Edits to a nanobody against a Bacillaceae IDEAL domain-containing protein

Target, the IDEAL domain-containing protein: MTVNHGGSLGMNYFLSYINLILVSRNCSLKQARDLTMELFFKNNIDQYGKETYERFMEAYRELEQKEV

Starting nanobody, numbered sequentially along its chain: DVQLVESGGGLVQAGGSLRLSCAASGFTFSDEALYWGRQAPGKGREWVSGILWSGDLTAYASSVKGRFTISRDNAKNTLYLQMNNLKPEDTALYYCVKLKDPYSIALGFVDDGFYWGQGTQVTVSS

The two are predicted to dock like this:
Amino acid sequence: MTVNHGGSLGMNYFLSYINLILVSRNCSLKQARDLTMELFFKNNIDQYGKETYERFMEAYRELEQKEV
Amino acid sequence: DVQLVESGGGLVQAGGSLRLSCAASGFTFSDEALYWGRQAPGKGREWVSGILWSGDLTAYASSVKGRFTISRDNAKNTLYLQMNNLKPEDTALYYCVKLKDPYSIALGFVDDGFYWGQGTQVTVSS
């Protein structure tokens, strides 16, 4: 389930992760964010370092900005 | 241009197995999540399975979990679906599917936010 590569954990990785959850769970974007925190980060923003969490939040904010 | 070409469908008896392939081009395959969808006769399109680029996260519809396995070979730009213990209700046109824009929100599997292949027919007889 979890991948810990510097190159594979950029913003595009988290865009894909969140979108997979959205498709598979038929849930809201907020729910997908929370599920990603649970499944990937184990509810710990420092699980894989500050930079990884920042890439995740950038992906979430981009999706949130485009939500109508 | 994005192209998704499915193959490997056919007629099979219940309990049998098939392996579907999707040859992909026109995008950076190794950077994309990919999906299988299907459409049974007289029904809408439904999601079957999805996989992240690294293969580290897979997801399945409850009706196929434990029987189907999604996989990918990034060196060959190919997506696979191994289908075991097939049932008559699995009869459908099976599609390889890609999100059109990774920065867009995926608000359901049936909208036009995805590229779909032409499909490969799977028919499971009793």

All structures and outcomes were computed, and none was confirmed by experiment.

(1) For I105->F in CDR3, predicted binding deteriorated relative to the starting design, which remained the incumbent. The isoleucine had nestled among target L22, L29, L63 and E67. The variant could not be placed reliably, perhaps because a rigid ring fitted this largely aliphatic patch poorly.

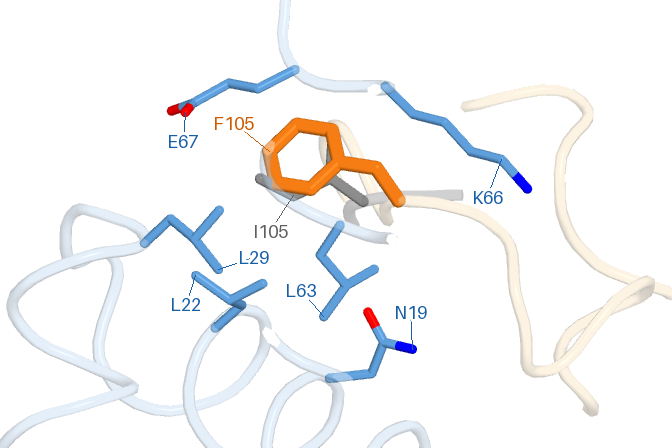
I105->F beside target L22, L29, L63 and E67, with the old side chain gray, the new one orange and target residues blue. Each close-up shows one of several predicted models, with close polar atoms joined by dashes; a bond that most other predictions lack is treated as absent in the text.

(2) After Y103->G and A106->L in CDR3, modelled binding stayed about level, and neither edit was kept. Glycine gave up the tyrosine's packing against target M11 and L15. Leucine reached target K66 and E67 but lost the alanine's backbone hydrogen bond to N19. New packing by binder P102 and I105 may have offset the losses.

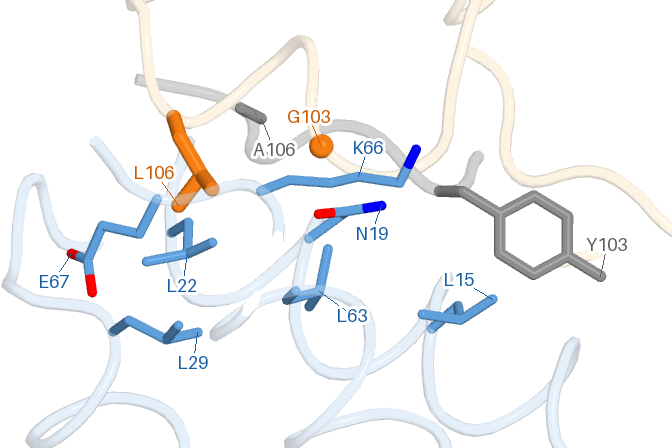
Y103->G and A106->L with target L15, N19, K66 and E67.

(3) Incorporating P102->N in CDR3 left predicted affinity essentially unaltered, so the incumbent stood. Where proline had only grazed target L15 and N19, asparagine lay against L15 and hydrogen-bonded to N19 through its backbone. In a possibly even trade, binder W53 lost target S8 and binder Y103 lost target M11.

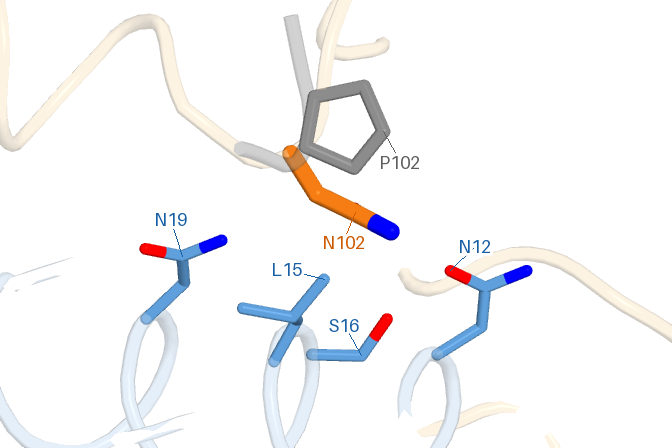
P102->N with target L15 and N19.

(4) For L52->Y in CDR2 with P102->G in CDR3, predicted binding deteriorated sharply, and both were discarded. The leucine had rested on a helical face formed by target Y13, S16, Y17 and L20. No dependable complex emerged, so crowding by tyrosine and loop loosening by glycine were only possible causes.

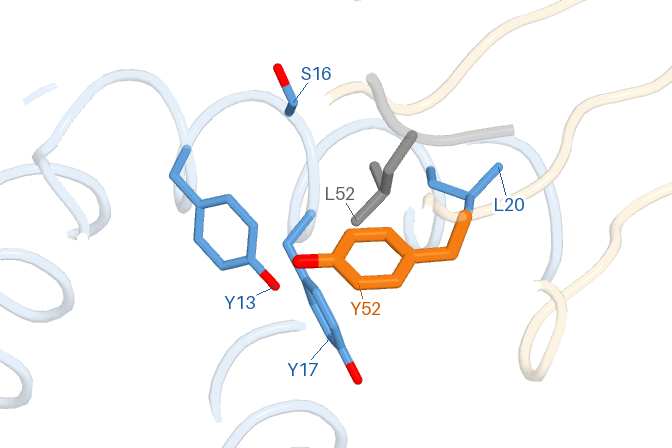
L52->Y with target Y13, S16, Y17 and L20.

(5) After L52->T and the CDR3 edit F114->I, modelled binding fell below the incumbent's, and the binding mode was uncertain. Small, polar threonine may have covered the target helix less well than leucine. Binder F114 had only brushed target V23, but its contribution could not be separated.

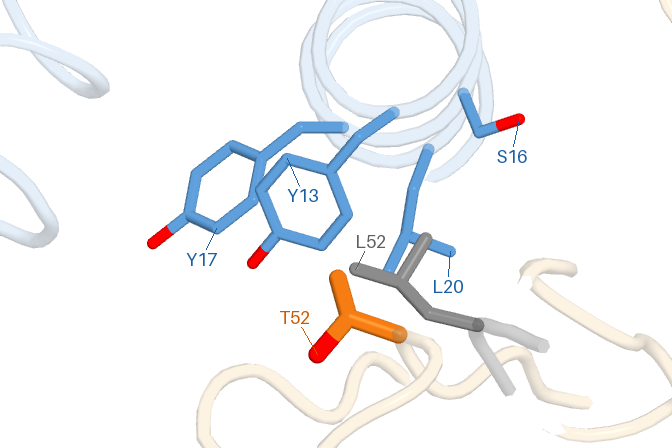
L52->T with target Y13, S16, Y17 and L20.

(6) Incorporating L52->I and I105->S greatly boosted predicted affinity, and this variant became the incumbent. I52 retained the leucine's partners, while S105 largely withdrew from the patch around target L22 and L63. Binder D101 gained a salt bridge to target K66, and binder W53 lost target S8. A smaller residue at 105 may have let CDR3 form that charge pair, though neither edit was tested alone.

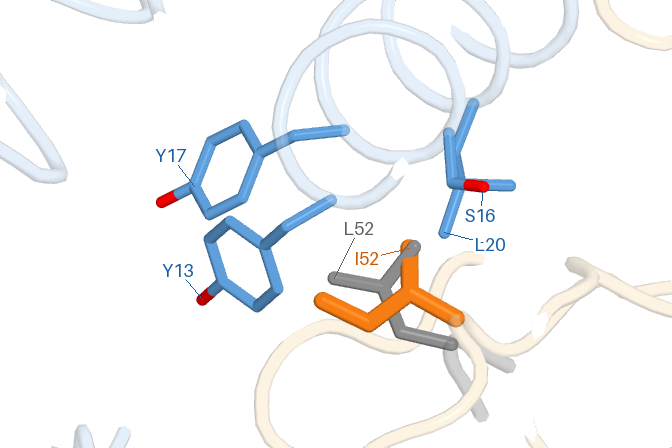
L52->I with target Y13, S16, Y17 and L20.

(7) For I52->W and S54->Y in CDR2, predicted binding deteriorated severely, and the incumbent stayed. I52 had sat against the target helix, with binder S54 at the edge of target Y13. The variant had no reliable placement, plausibly because the added rings crowded that surface.

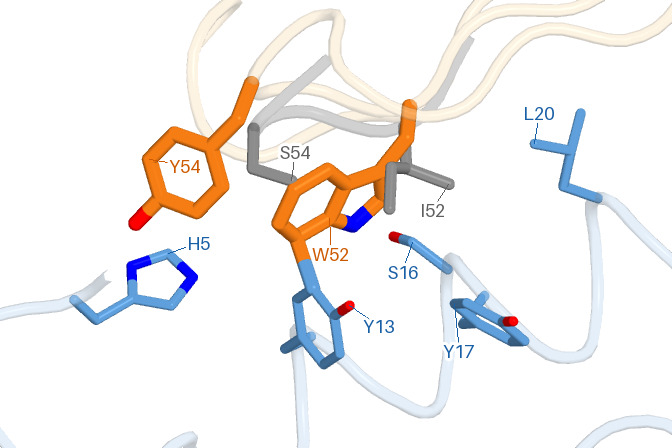
I52->W and S54->Y with target H5, Y13, S16, Y17 and L20.

(8) After L107->R in CDR3, modelled binding moved downward, and the variant was set aside. Leucine had leaned on target L22 and N26, whereas arginine only skimmed V68. New contacts from binder L99 and Y103 apparently did not repay the exchange of packing for an unpartnered charge.

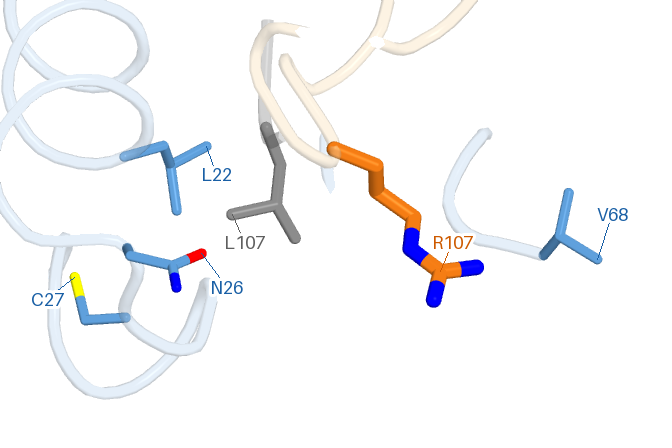
L107->R with target L22, N26 and V68.

(9) Incorporating A33->D in CDR1 boosted predicted affinity, and the edit was carried forward. Alanine had scarcely reached target S16, but aspartate, a good acceptor for a serine hydroxyl, packed against it and formed a hydrogen bond. The nanobody shifted, adding hydrogen bonds from its W53 to target S16 and from its P102 backbone to target N19. These gains seemingly outweighed the packing lost by binder I52 on target Y17 and L20, and by W53 on target Y13.

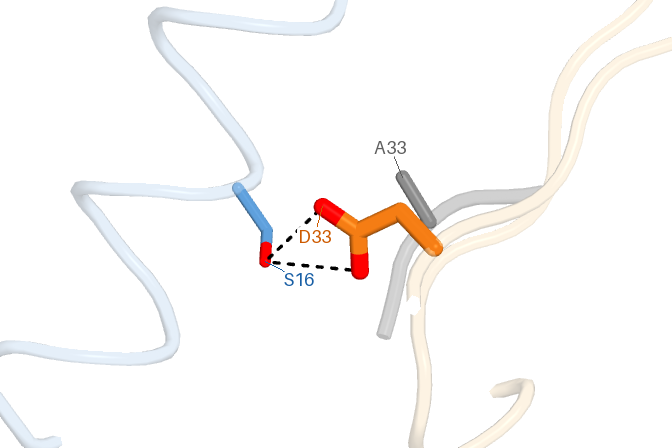
A33->D with target S16.

(10) For I52->W alone, predicted binding deteriorated sharply, so isoleucine stayed. Tryptophan kept target Y13 and S16 and added Y17. However, binder L57 lost target Y17 and L20, and binder Y35 also lost L20, suggesting that the bulky indole displaced its neighbours from the helix.

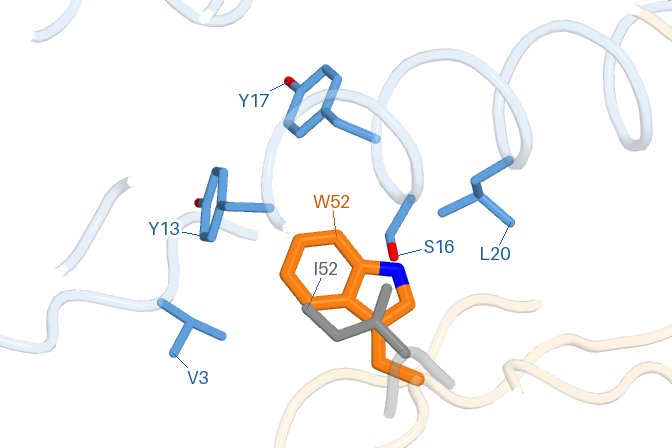
I52->W with target Y13, S16, Y17 and L20.

(11) After S105->W and A106->I in CDR3, modelled binding moved downward, and both were dropped. Position 105 moved from target L63 to L22 and V23, while position 106, previously marginal, engaged target L29, L63, K66 and E67. An accompanying shift broke the hydrogen bond from binder W53 to target S16 and parted framework W47 from target S24, which may have cost more than the added bulk returned.

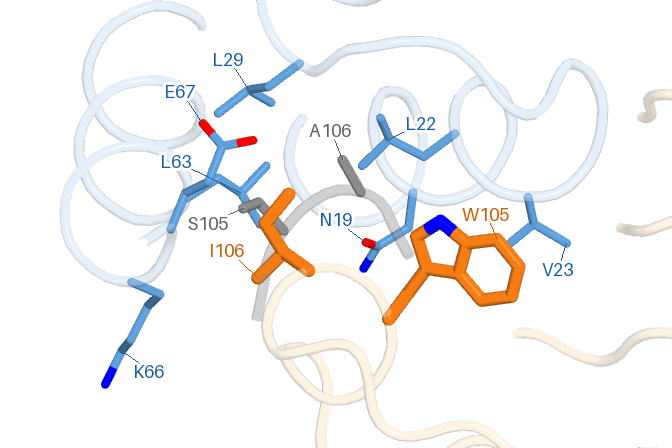
S105->W and A106->I with target L22, V23, L29, L63, K66 and E67.

(12) Incorporating L57->M in CDR2 greatly reduced predicted affinity, and leucine was retained. Leucine had bridged M1 and V3 in the target's N-terminal loop and Y17 and L20 in its helix. Methionine held only the helix, suggesting that leucine's forked tip was better shaped to join the two surfaces.

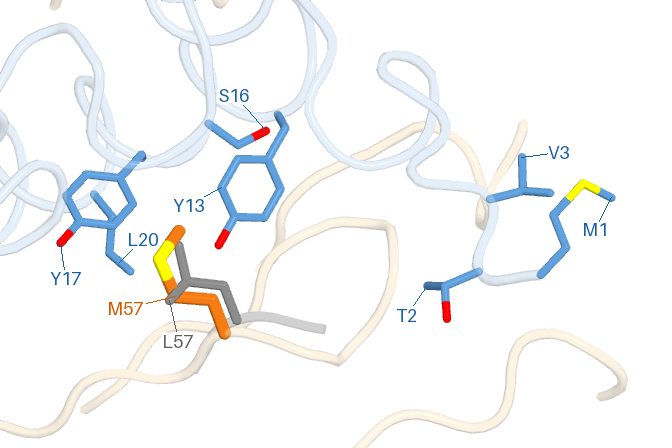
L57->M with target M1, V3, Y17 and L20.

(13) For T58->H in CDR2 with L99->T in CDR3, predicted binding fell far below the incumbent's. Position 58 lost its main-chain hydrogen bond with target T2, and the shorter residue at 99 no longer held target N19. Binder Y35 and F114 also lost target L20 and V23, respectively. Either edit could have been responsible.

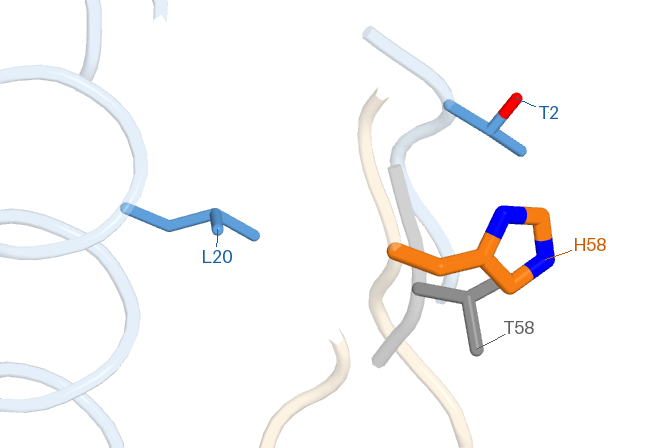
T58->H with target T2 and L20.

(14) After S105->P and L107->R, modelled binding moved upward, giving a new incumbent. Proline extended serine's contact with target L63 to K66 and E67. Arginine, replacing a leucine that by now had no stable partner, hydrogen-bonded to the backbone of target V68. The salt bridge from binder D101 to target K66, absent from the preceding incumbent, reappeared. Since L107->R alone had been unfavorable in variant 8, proline's rigidity or the intervening shift of the nanobody may have positioned the arginine.

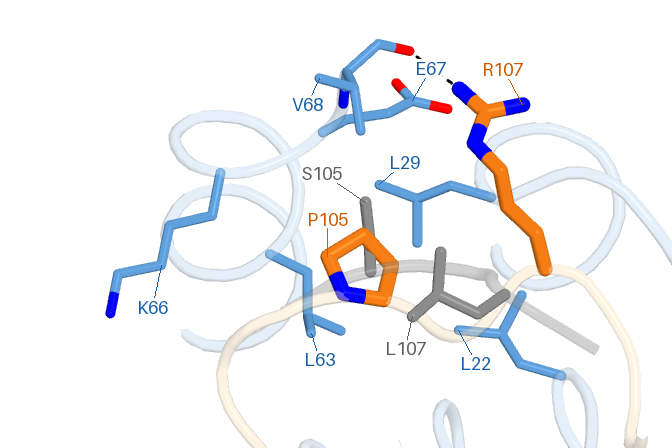
S105->P and L107->R with target L63, K66, E67 and V68.

(15) Incorporating G108->N in CDR3 did not appreciably alter predicted affinity, and glycine stayed. Glycine had hardly met target L22, whereas asparagine formed main-chain hydrogen bonds with target L22 and V23 and lay against R25 and N26. Binder R107 also gained a salt bridge to target E67, while framework W47 lost target V23. The contacts did not explain the lack of gain.

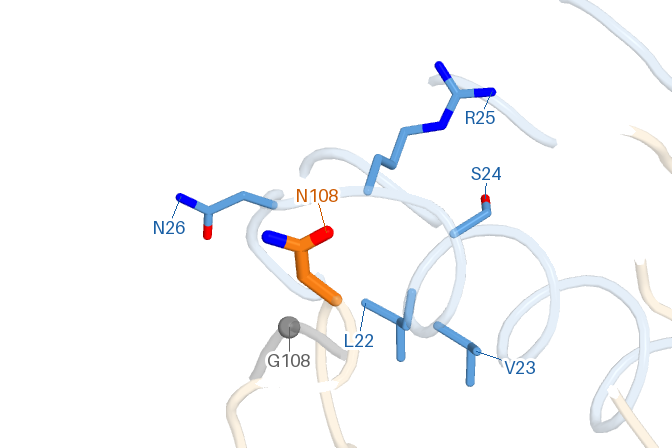
G108->N with target L22, V23, R25 and N26.

(16) For L99->K and F109->K in CDR3, predicted binding deteriorated, and neither was adopted. Both original side chains had covered target V23, and the leucine had also met target N19. The lysines made little or no contact, consistent with charged groups being ill suited to a nonpolar valine surface.

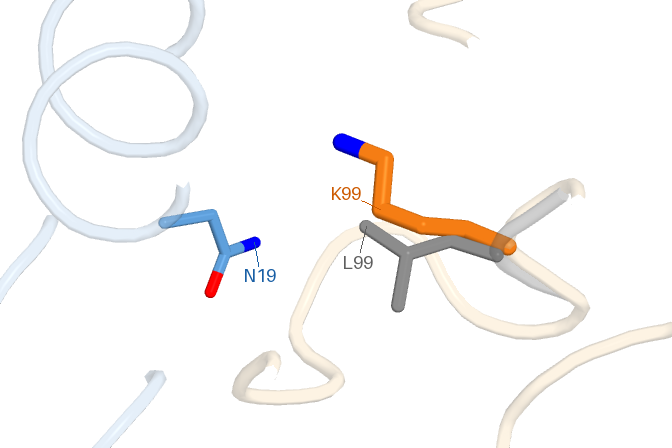
L99->K with target N19, the old binder overlaid on the new pose.

(17) After L57->I and P102->I, modelled binding moved downward, leaving the incumbent in place. I57 touched target Y13 and Y17 but relinquished M1, V3 and L20. I102 kept the backbone bond to target N19 and added N12 and L15, while binder D101 and Y103 lost target K66. The N-terminal losses echoed variant 12, though either edit may have contributed.

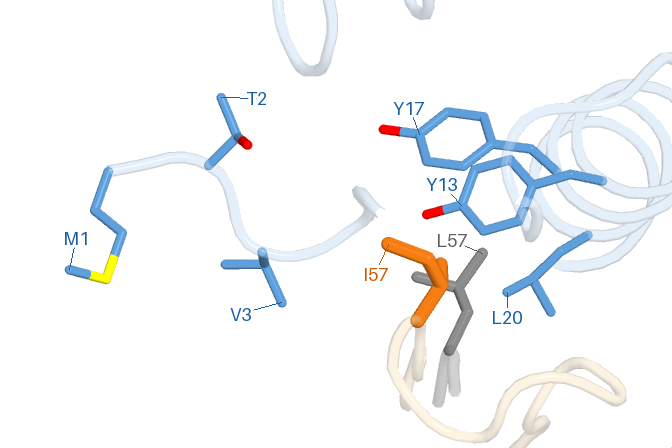
L57->I with target M1, V3, Y13, Y17 and L20.

The best design was variant 14, which carried A33->D, L52->I, I105->P and L107->R relative to the start. Its interface was modelled with confidence, and its predicted binding was far better than the starting nanobody's.

Final sequence: DVQLVESGGGLVQAGGSLRLSCAASGFTFSDEDLYWGRQAPGKGREWVSGIIWSGDLTAYASSVKGRFTISRDNAKNTLYLQMNNLKPEDTALYYCVKLKDPYSPARGFVDDGFYWGQGTQVTVSS

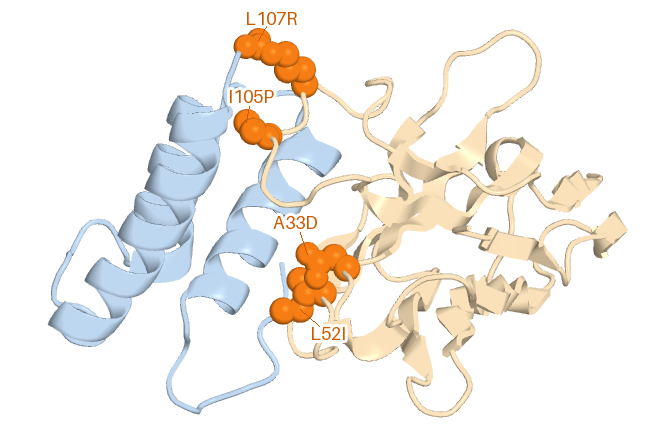
The final complex, with the target pale blue, the binder pale orange and side chains that differ from the start as orange spheres.

Overall, the predictions favored nonpolar cover for target L20 and V23, supplied by binder Y35, W47, L57, A59, L99, F109 and F114. In CDR2 they preferred a medium aliphatic residue at 52 and leucine at 57, with the D56 and T58 backbones pairing with target N4 and T2. Polar sites on the target helix suited hydrogen-bond partners: binder D33 and W53 for S16, and the P102 backbone for N19. The target's C-terminal end was best met by acidic D101, aromatic Y103 and compact P105 in combination with R107.

The predictions disfavored variants with aromatic residues at binder positions 52 or 105, threonine at 52, replacements for L57, histidine at 58 with threonine at 99, or lysines facing target V23, although several of these were tested only in pairs. Additional contacts often brought no predicted benefit when established ones were lost.